Researcher: The target is a BON domain-containing protein from Rhizobium sp. Root708, possibly just one domain of it: MASMTASIKAAVAADPRIKCTNLWVSMLGSNIILEGSADSRAEETLALELARSIATSCQVLSRMLVRPTA

The starting antibody Fv is: VH: QVQLPESGPRLVKPSETLSLTCSVSGESITIGYLAWTWIRQHPGKGLEWIGNILGSGSTSYSPSLKTRLTISIDTSKNQFYLRLNSATAADTAVYYCARDTFSSYYSPNDGNGMDVWGQGTTVTVSS VL: DIVMTQSPLSLPVTPGEPASISCRSSQSSRNGNSSRNADWYLQKPGQSPQLLIYLVSNRASGVPDRFSGSGSGTYFTLKISRVEAEDVGVYYCMQLVRGLLTFGQGTKVEIK

Predicted starting complex, target first:
């Protein structure tokens, strides 16, 4: 019984291409907002793509911090 | 060059509705990764976020104002609006509109945050 | 509701002196070494606010490199390595959490 935001968070956490920490997914009307940290712009973009594929009726936006690789 | 002039009555009577317009020039209000934002500043005090609206019409409101607050958008006029019902003297403030920028799938992050502000308009709520 | 608490509230400085402003969010981080978002704004006397730092540590366009931001968990810091006279004004931190934005109460930086 995952909500749309929980499904997105789980999918991003499961994707080996995406190294995100402290990921938070919220809904603002018909918009999904991703927060947290990504290791690169490329990984932020992958997280946005994955979120968009799950929330096909929503605009997906990001306020993620892009961090150097650990 | 993007500009966000605020306009509306400068004096509002108590119990009436405070109504302001932000006119957006230099870009389309419908750009999907932008949120159009109202902020106010009481005399001698700090900044208070009121709420925002995306080009889609989706809104987010400050919990303290939510029961009196409506933010709306008119894409044909490239404007967004603030309505705050049942005004009191506590609503006396300078009101700003601002553009808040997010990253999106179609616009990778070159910058975020409220990077363009109007010059502000003072609204006084008084008998 | 999220509360952003700034310290100090008043910061008199001498030009050339470093300055540091802190901001604490009532919302805790799930990963203690990772930062959530926090932005910094400056309102110079008589002006609209202007963006300085977005997403904890990124300088906005045109912002001098003497300004830097950092943060861990719910604690965020803005530093000015050498204050200049043009840096006077009120500094605000801001955080977006769950679609709601909250400003700190402001720190007034002025030349003593």
């Amino acid at each position: 019984m995952a909500s749309m935001t929980a499904s997105i968070k789980a999918a991003v956490a499961a994707d080996p291409r995406i190294k995100c920490t402290n990921l938070w997914v919220s809904m603002l009307g018909s918009n999904i907002i991703l927060e947290g940290s990504a290791d690169s712009r490329a990984e932020e973009t992958l997280a946005l793509e994955l979120a968009r594929s799950i929330a096909t009726s929503c605009q997906v936006l990001s306020r993620m911090l892009v961090r150097p690789t650990a | 060059q993007v500009q966000l002039p605020e306009s509306g009555p400068r004096l509002v009577k108590p119990s009436e509705t405070l109504s302001l317009t932000c006119s957006v020039s230099g870009e389309s209000i419908t750009i999907g990764y932008l949120a159009w934002t109202w902020i106010r500043q009481h005399p001698g005090k700090g900044l208070e976020w009121i709420g925002n609206i995306l080009g889609s019409g989706s809104t987010s409101y400050s919990p303290s104002l939510k029961t009196r607050l409506t933010i709306s958008i008119d894409t044909s006029k490239n404007q967004f609006y603030l309505r705050l019902n049942s005004a009191t003297a506590a609503d006396t403030a300078v009101y700003y509109c601002a553009r808040d920028t997010f990253s999106s799938y179609y616009s990778p992050n070159d910058g975020n945050g409220m990077d363009v502000w109007g010059q502000g308009t003072t609204v006084t709520v008084s008998s | 509701d999220i509360v952003m608490t700034q310290s100090p509230l008043s910061l008199p400085v001498t030009p050339g002196e470093p300055a540091s402003i802190s901001c604490r969010s009532s919302q805790s981080s799930r990963n203690g070494n990772s930062s959530r978002n926090a932005d910094w704004y400056l309102q110079k006397p008589g002006q609209s606010p202007q963006l300085l730092i977005y997403l904890v540590s990124n300088r906005a366009s045109g912002v001098p490199d003497r300004f830097s931001g950092s943060g861990s968990g719910t604690y965020f810091t803005l530093k000015i390595s050498r204050v200049e006279a043009e840096d006077v004004g009120v500094y605000y931190c801001m955080q977006l959490v769950r679609g709601l934005l909250t400003f700190g109460q402001g720190t007034k930086v002025e030349i003593k």

Where does it sit?

Modeller: Across the target's strands, with neighbouring loops and a helical face. Heavy CDR-H2 lies near target L28 and N31, CDR-H3 reaches from target R63 to E49 and R52, and the light chain meets target W24, E35, R63 and M64. Numbering runs sequentially along each chain, with no antibody scheme. All structures and binding effects here are predictions and may be mistaken.

Researcher: What does heavy Y105P do in CDR-H3?

Modeller: The predicted effect is negative. The tyrosine rests against target L48, E49 and R52 and hydrogen-bonds to E49. Proline cannot make that bond and restricts the backbone, which may matter in this parent, but the variant's placement is too uncertain to establish a cause.

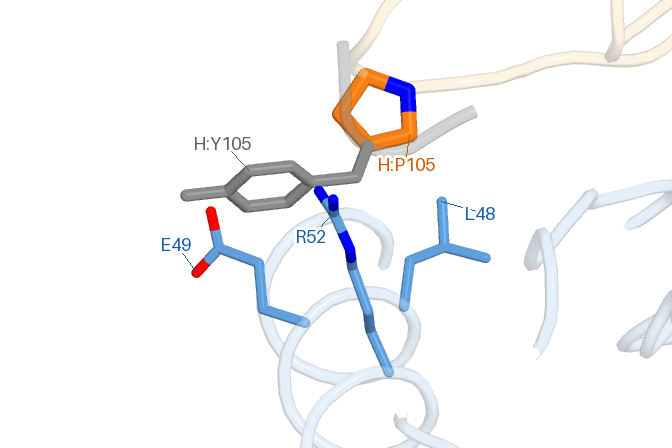
Heavy Y105P by target L48, E49 and R52, with the old side chain gray, the new one orange and target residues blue. Dashes in these pictures mark polar contacts in a single prediction; some don't hold up in repeat predictions, and the text doesn't count them.

Researcher: And light L55Q, in CDR-L2?

Modeller: Its predicted effect is positive, and it becomes the parent. Leucine lies against target R63 and M64, whereas glutamine hydrogen-bonds to the M64 backbone, plausibly satisfying an exposed polar group as leucine cannot. Hydrogen bonds also appear from heavy S56 to target N31, heavy S58 to the target L28 backbone, and the light S35 backbone to target S37.

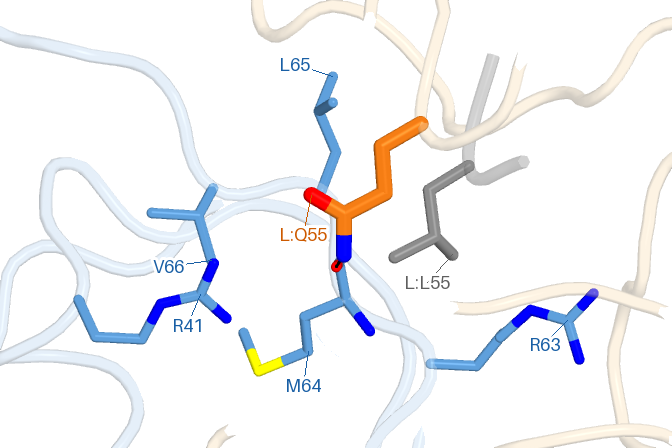
Light L55Q with target R41, R63, M64, L65 and V66.

Researcher: What about heavy L54S in CDR-H2?

Modeller: The predicted effect is negative. Leucine sits against target N31, which serine hardly reaches. Heavy S56 and S58 also lose their hydrogen bonds to N31, though heavy N109 gains contact with target R41. The leucine's bulk may help seat this loop.

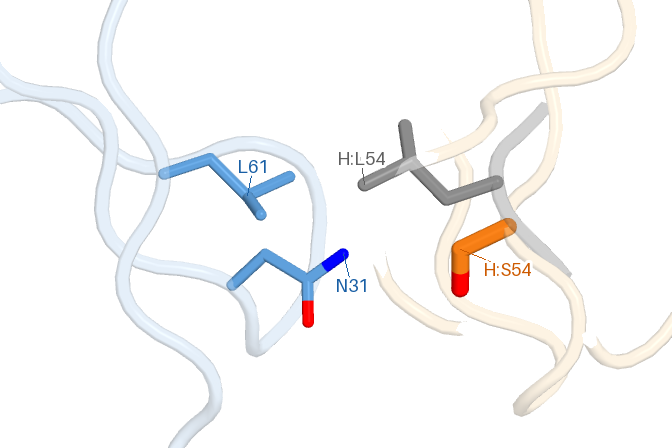
Heavy L54S beside target N31 and L61.

Researcher: How does light R98Y fare in CDR-L3?

Modeller: It has a strongly negative predicted effect. The arginine lies along target W24 while its backbone hydrogen-bonds to target E35. A long, flexible cation suits a tryptophan ring, and a stiffer tyrosine may not reproduce that fit. The variant cannot be placed reliably, so this remains an inference.

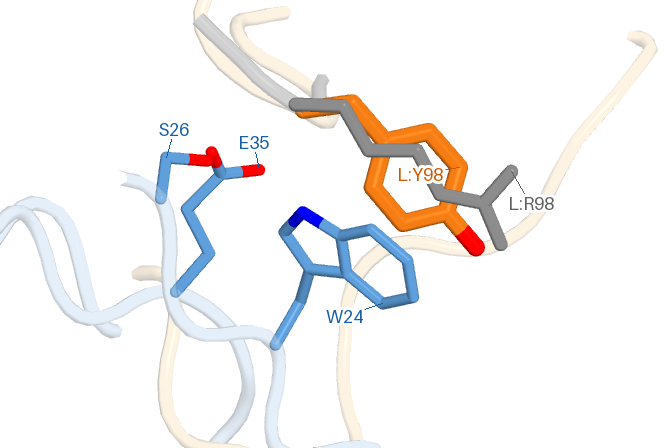
Light R98Y laid onto the parent's pose, with target W24, S26 and E35.

Researcher: What happens with heavy D100E in CDR-H3?

Modeller: The predicted effect is negative. Either acid forms a salt bridge with target R63, but the variant loses the light S35 backbone bond to target S37 and the contact of light R36 with target N22. Perhaps accommodating the longer side chain shifts the light chain's approach.

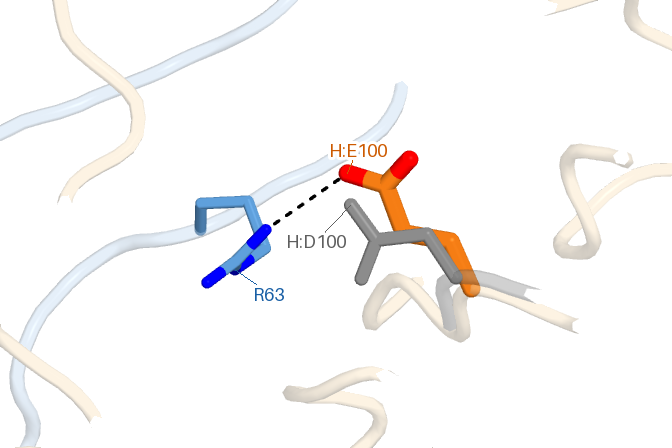
Heavy D100E and target R63.

Researcher: And light S34I, in CDR-L1?

Modeller: A large negative effect is predicted. Serine hydrogen-bonds to target T21 and N22, while isoleucine has no hydroxyl and brings hydrophobic bulk to a polar spot. That is a possible cause, although no dependable pose emerges for the variant.

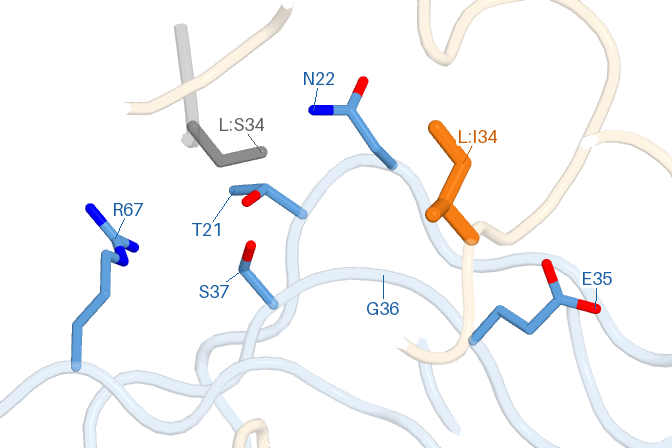
Light S34I superimposed on the parent's pose, with target T21, N22, E35, G36, S37 and R67.

Researcher: What does light R36D do in the same loop?

Modeller: The predicted effect is positive, making this the new parent. Arginine touches and hydrogen-bonds to target N22. Aspartate instead hydrogen-bonds to target S37 and forms a salt bridge with target R67, while the light S35 backbone bond to S37 goes. An acid probably suits the neighbourhood of R67 better than another positive charge.

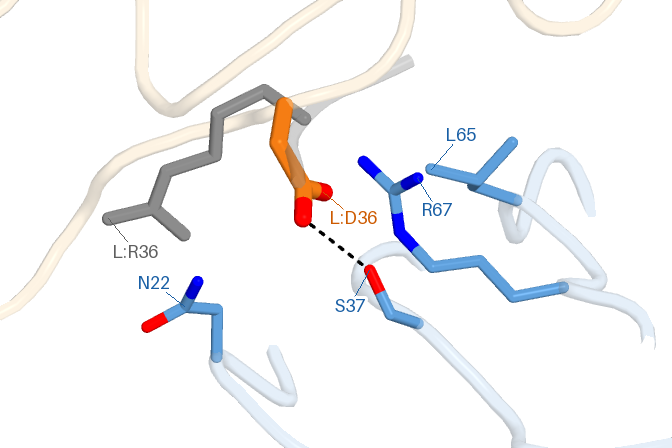
Light R36D among target N22, S37, L65 and R67.

Researcher: How about light L96M in CDR-L3?

Modeller: The predicted effect is neutral, so leucine stays. Both side chains nestle against target E35 and R63, suggesting that either medium-sized hydrophobic residue fills the space. Heavy S58 loses its bond to target N31 without an evident cost.

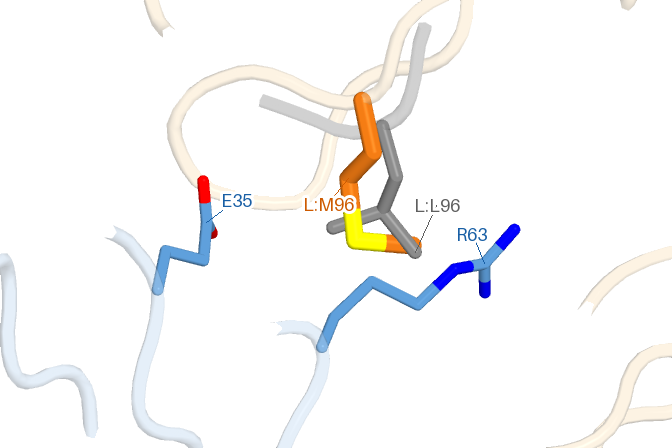
Light L96M with target E35 and R63.

Researcher: What comes of heavy D100I?

Modeller: A negative predicted effect. The salt bridge to target R63 disappears, and isoleucine finds no lasting contact, which probably explains much of the cost. Light L96 and G99 also let go of target E35, and heavy S58 loses its bond to target N31. New contacts from heavy S103 to target S62 and light D36 to target N22 apparently do not compensate.

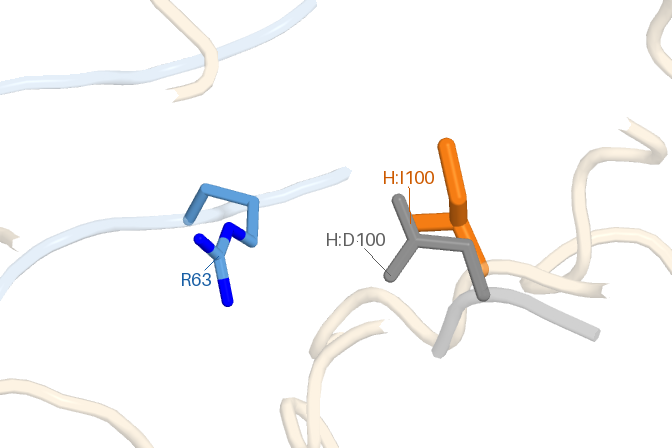
Heavy D100I next to target R63.

Researcher: And heavy L54I together with heavy D100N?

Modeller: Together their predicted effect is strongly negative. Isoleucine still touches target N31, while asparagine replaces the salt bridge to target R63 with a hydrogen bond. Heavy S56 and S58 lose their bonds to the target, though the backbones of heavy G32 and T101 gain bonds to target Q59 and R63, respectively. Lost charge, altered branching or both could be responsible.

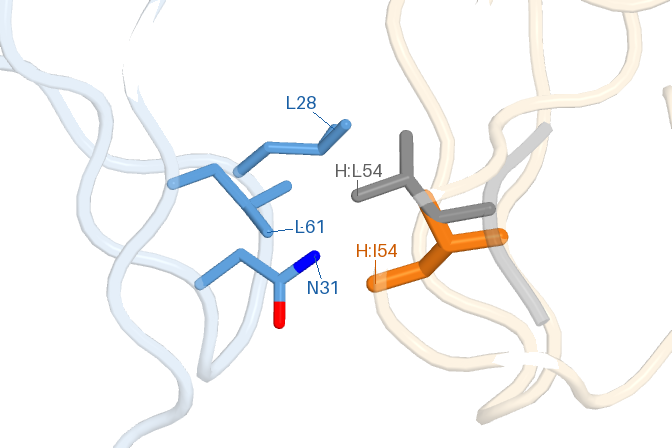
Heavy L54I with target L28, N31 and L61.

Researcher: What does heavy S104N do in CDR-H3?

Modeller: Its predicted effect is neutral, and the parent stands. Serine only grazes target L48, Q59, V60 and L61, and asparagine is similarly peripheral, so there may be little to disturb. The heavy G32 backbone gains a bond to target Q59 as heavy S58 loses its bond to target N31.

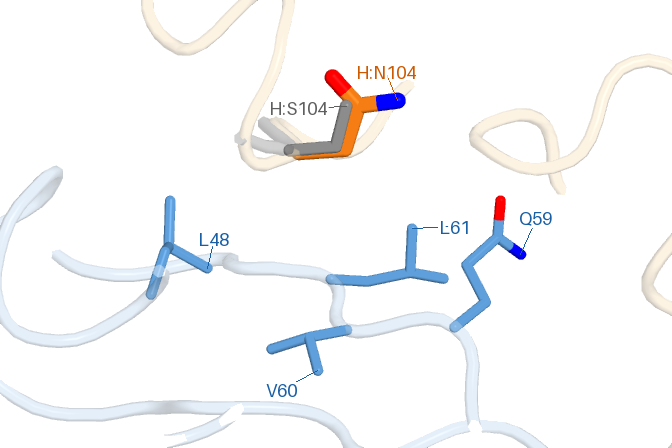
Heavy S104N near target L48, Q59, V60 and L61.

Researcher: And heavy S58V, in CDR-H2?

Modeller: Here the predicted effect is negative. Serine touches target L28 and hydrogen-bonds to its backbone and to target N31. Valine leans against target L28 and G29 but has no hydroxyl, so nonpolar contact seems a poor exchange for those bonds.

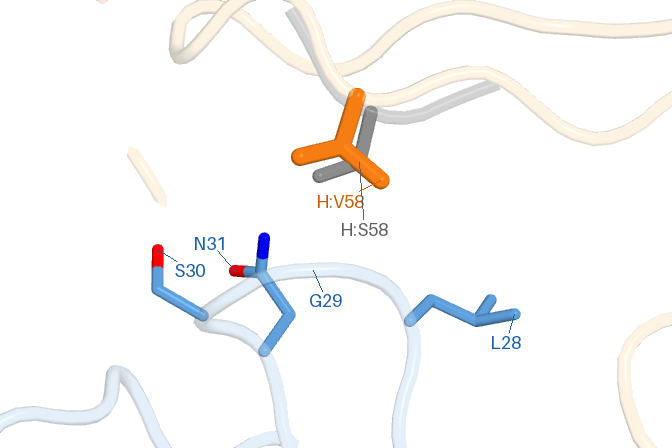
Heavy S58V with target L28, G29, S30 and N31.

Researcher: How does light R98N fare?

Modeller: The predicted effect is large and negative. The backbone bond to target E35 survives, but the shorter, uncharged side chain loses target W24. That cost comes despite new contacts from heavy S60 to target L28, light D36 to target N22 and light G71 to target R67. Taken with the tyrosine variant, this suggests that arginine's fit against W24 matters.

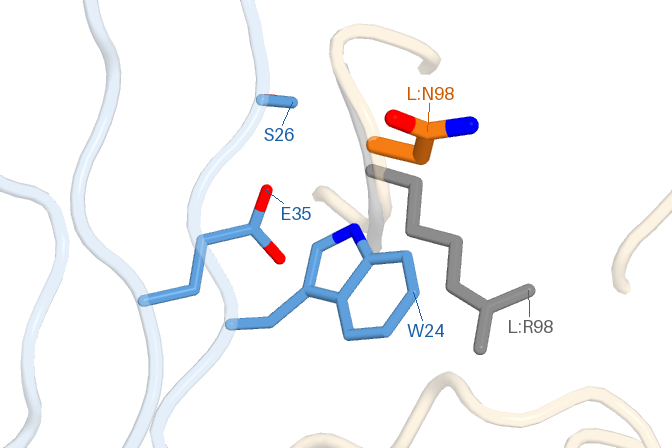
Light R98N beside target W24, S26 and E35.

Researcher: What about heavy F102N in CDR-H3?

Modeller: The prediction is a strongly negative effect. The phenylalanine ring covers target I33, L61, S62 and R63, a patch with hydrophobic side chains that a small amide would probably shield poorly. The variant's position is too doubtful to describe new contacts.

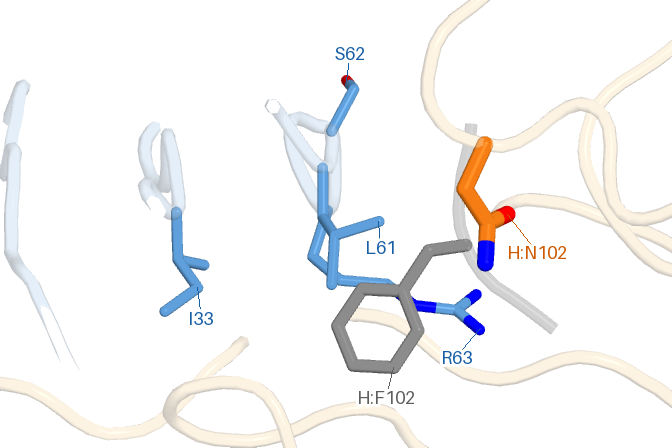
Heavy F102N with target I33, L61, S62 and R63.

Researcher: And heavy Y106D in CDR-H3, combined with light S34T?

Modeller: The pair has a positive predicted effect and is carried forward as the parent. The heavy tyrosine touches and hydrogen-bonds to target R52, whereas aspartate forms a salt bridge with it. Light S34 only brushes target N22 in this parent, as does threonine, which keeps a hydroxyl. The charge pairing is the more visible explanation, but neither substitution is isolated.

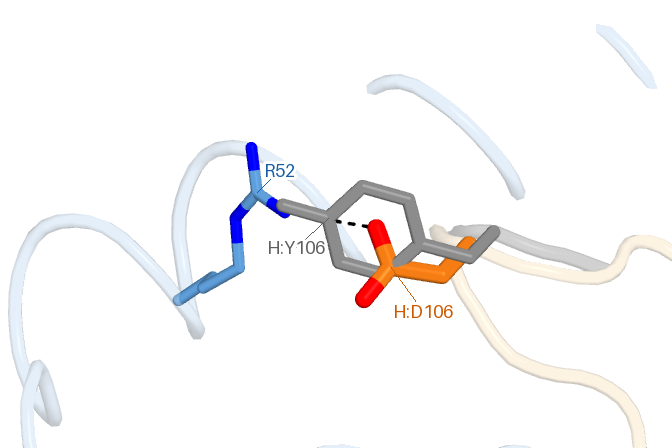
Heavy Y106D facing target R52.

Researcher: What happens with heavy Y105P and light Q55L together?

Modeller: The predicted effect is strongly negative. Proline touches target L48 and R52, where tyrosine touches E49 and R52. Leucine trades the hydrogen bond to the target M64 backbone for nonpolar contact with R63 and M64. Light N37 loses target R63 and L65, and light D39 loses its salt bridge to R63, although heavy T101 and N112 gain bonds to that arginine. This variant alone cannot apportion the cost.

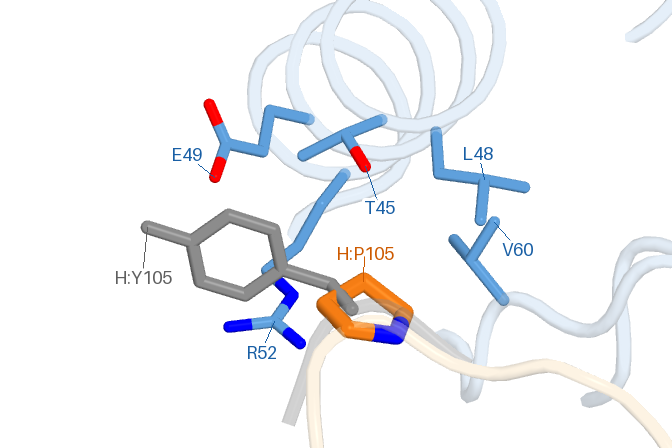
Heavy Y105P with target T45, L48, E49, R52 and V60.

Researcher: And light Q55L alone?

Modeller: By itself it has a large negative predicted effect, enough to account for the pair's. Leucine again lies against target R63 and M64 without the backbone bond, and light N37 again loses its bond to the target R63 backbone and its contact with L65. Glutamine appears to support its neighbour's contacts as well as its own.

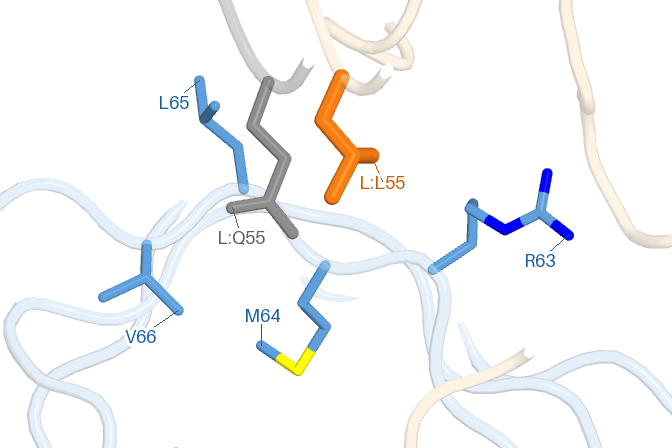
Light Q55L with target R63, M64, L65 and V66.

Researcher: And heavy Y105P alone, on this parent?

Modeller: The predicted effect is neutral, so tyrosine stays. Proline keeps contact with target R52 and exchanges E49 for L48. Light D36 gains a bond to target N22, while heavy N112 loses contact with target R63. The same substitution is predicted to hurt the starting design, perhaps because the tyrosine there hydrogen-bonds to E49, which it no longer does here.

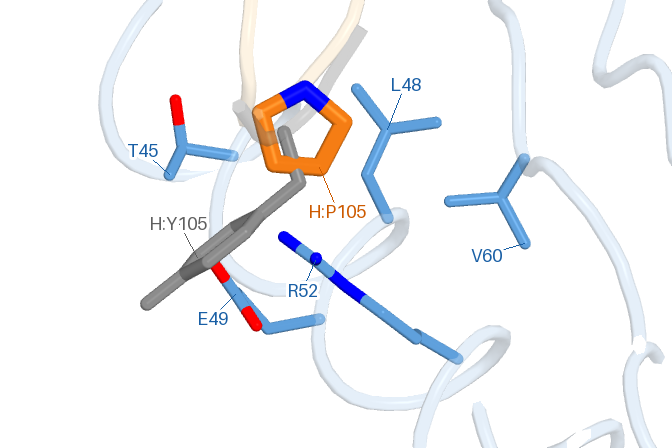
Heavy Y105P among target T45, L48, E49, R52 and V60.

Researcher: Which design is best overall?

Modeller: The one carrying light L55Q, light R36D, light S34T and heavy Y106D. Its predicted effect relative to the start is strongly positive, and its interface is modelled with confidence. The light D36 bond to target S37 persists, though its salt bridge to R67 is not among the final contacts.

Its sequence is: VH: QVQLPESGPRLVKPSETLSLTCSVSGESITIGYLAWTWIRQHPGKGLEWIGNILGSGSTSYSPSLKTRLTISIDTSKNQFYLRLNSATAADTAVYYCARDTFSSYDSPNDGNGMDVWGQGTTVTVSS VL: DIVMTQSPLSLPVTPGEPASISCRSSQSSRNGNTSDNADWYLQKPGQSPQLLIYQVSNRASGVPDRFSGSGSGTYFTLKISRVEAEDVGVYYCMQLVRGLLTFGQGTKVEIK

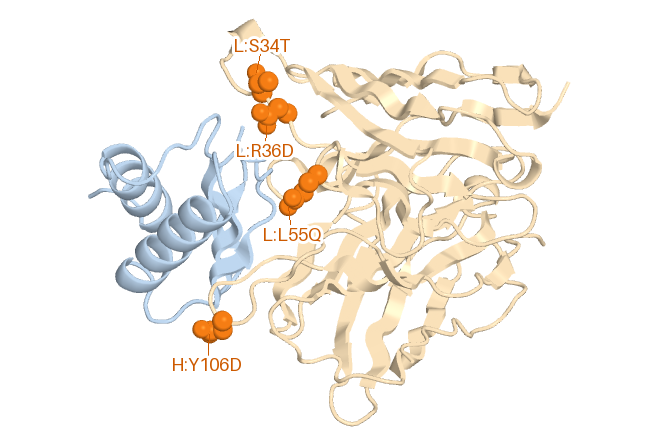
The final complex, with the target pale blue, the binder pale orange and side chains that differ from the start as orange spheres.

Researcher: What does this target want from a binder?

Modeller: The predictions favor acids facing its arginines: aspartate at heavy 100 for target R63, which light D39 also pairs with, at light 36 near target S37 and R67, and probably at heavy 106 for target R52. They favor glutamine at light 55 for the target M64 backbone, phenylalanine at heavy 102 over target L61 and R63, and arginine at light 98 against target W24. Around target N31, they prefer leucine at heavy 54 and serine at heavy 58.

Light 96, heavy 104 and, in the later parent, heavy 105 tolerate the substitutions tried. The predictions argue against replacing polar partners with hydrophobic side chains at light 34, light 55, heavy 58 or heavy 100, against shrinking heavy 54, heavy 102 or light 98, and against tyrosine at light 98. They also disfavor lengthening the acid at heavy 100, even though its salt bridge survives.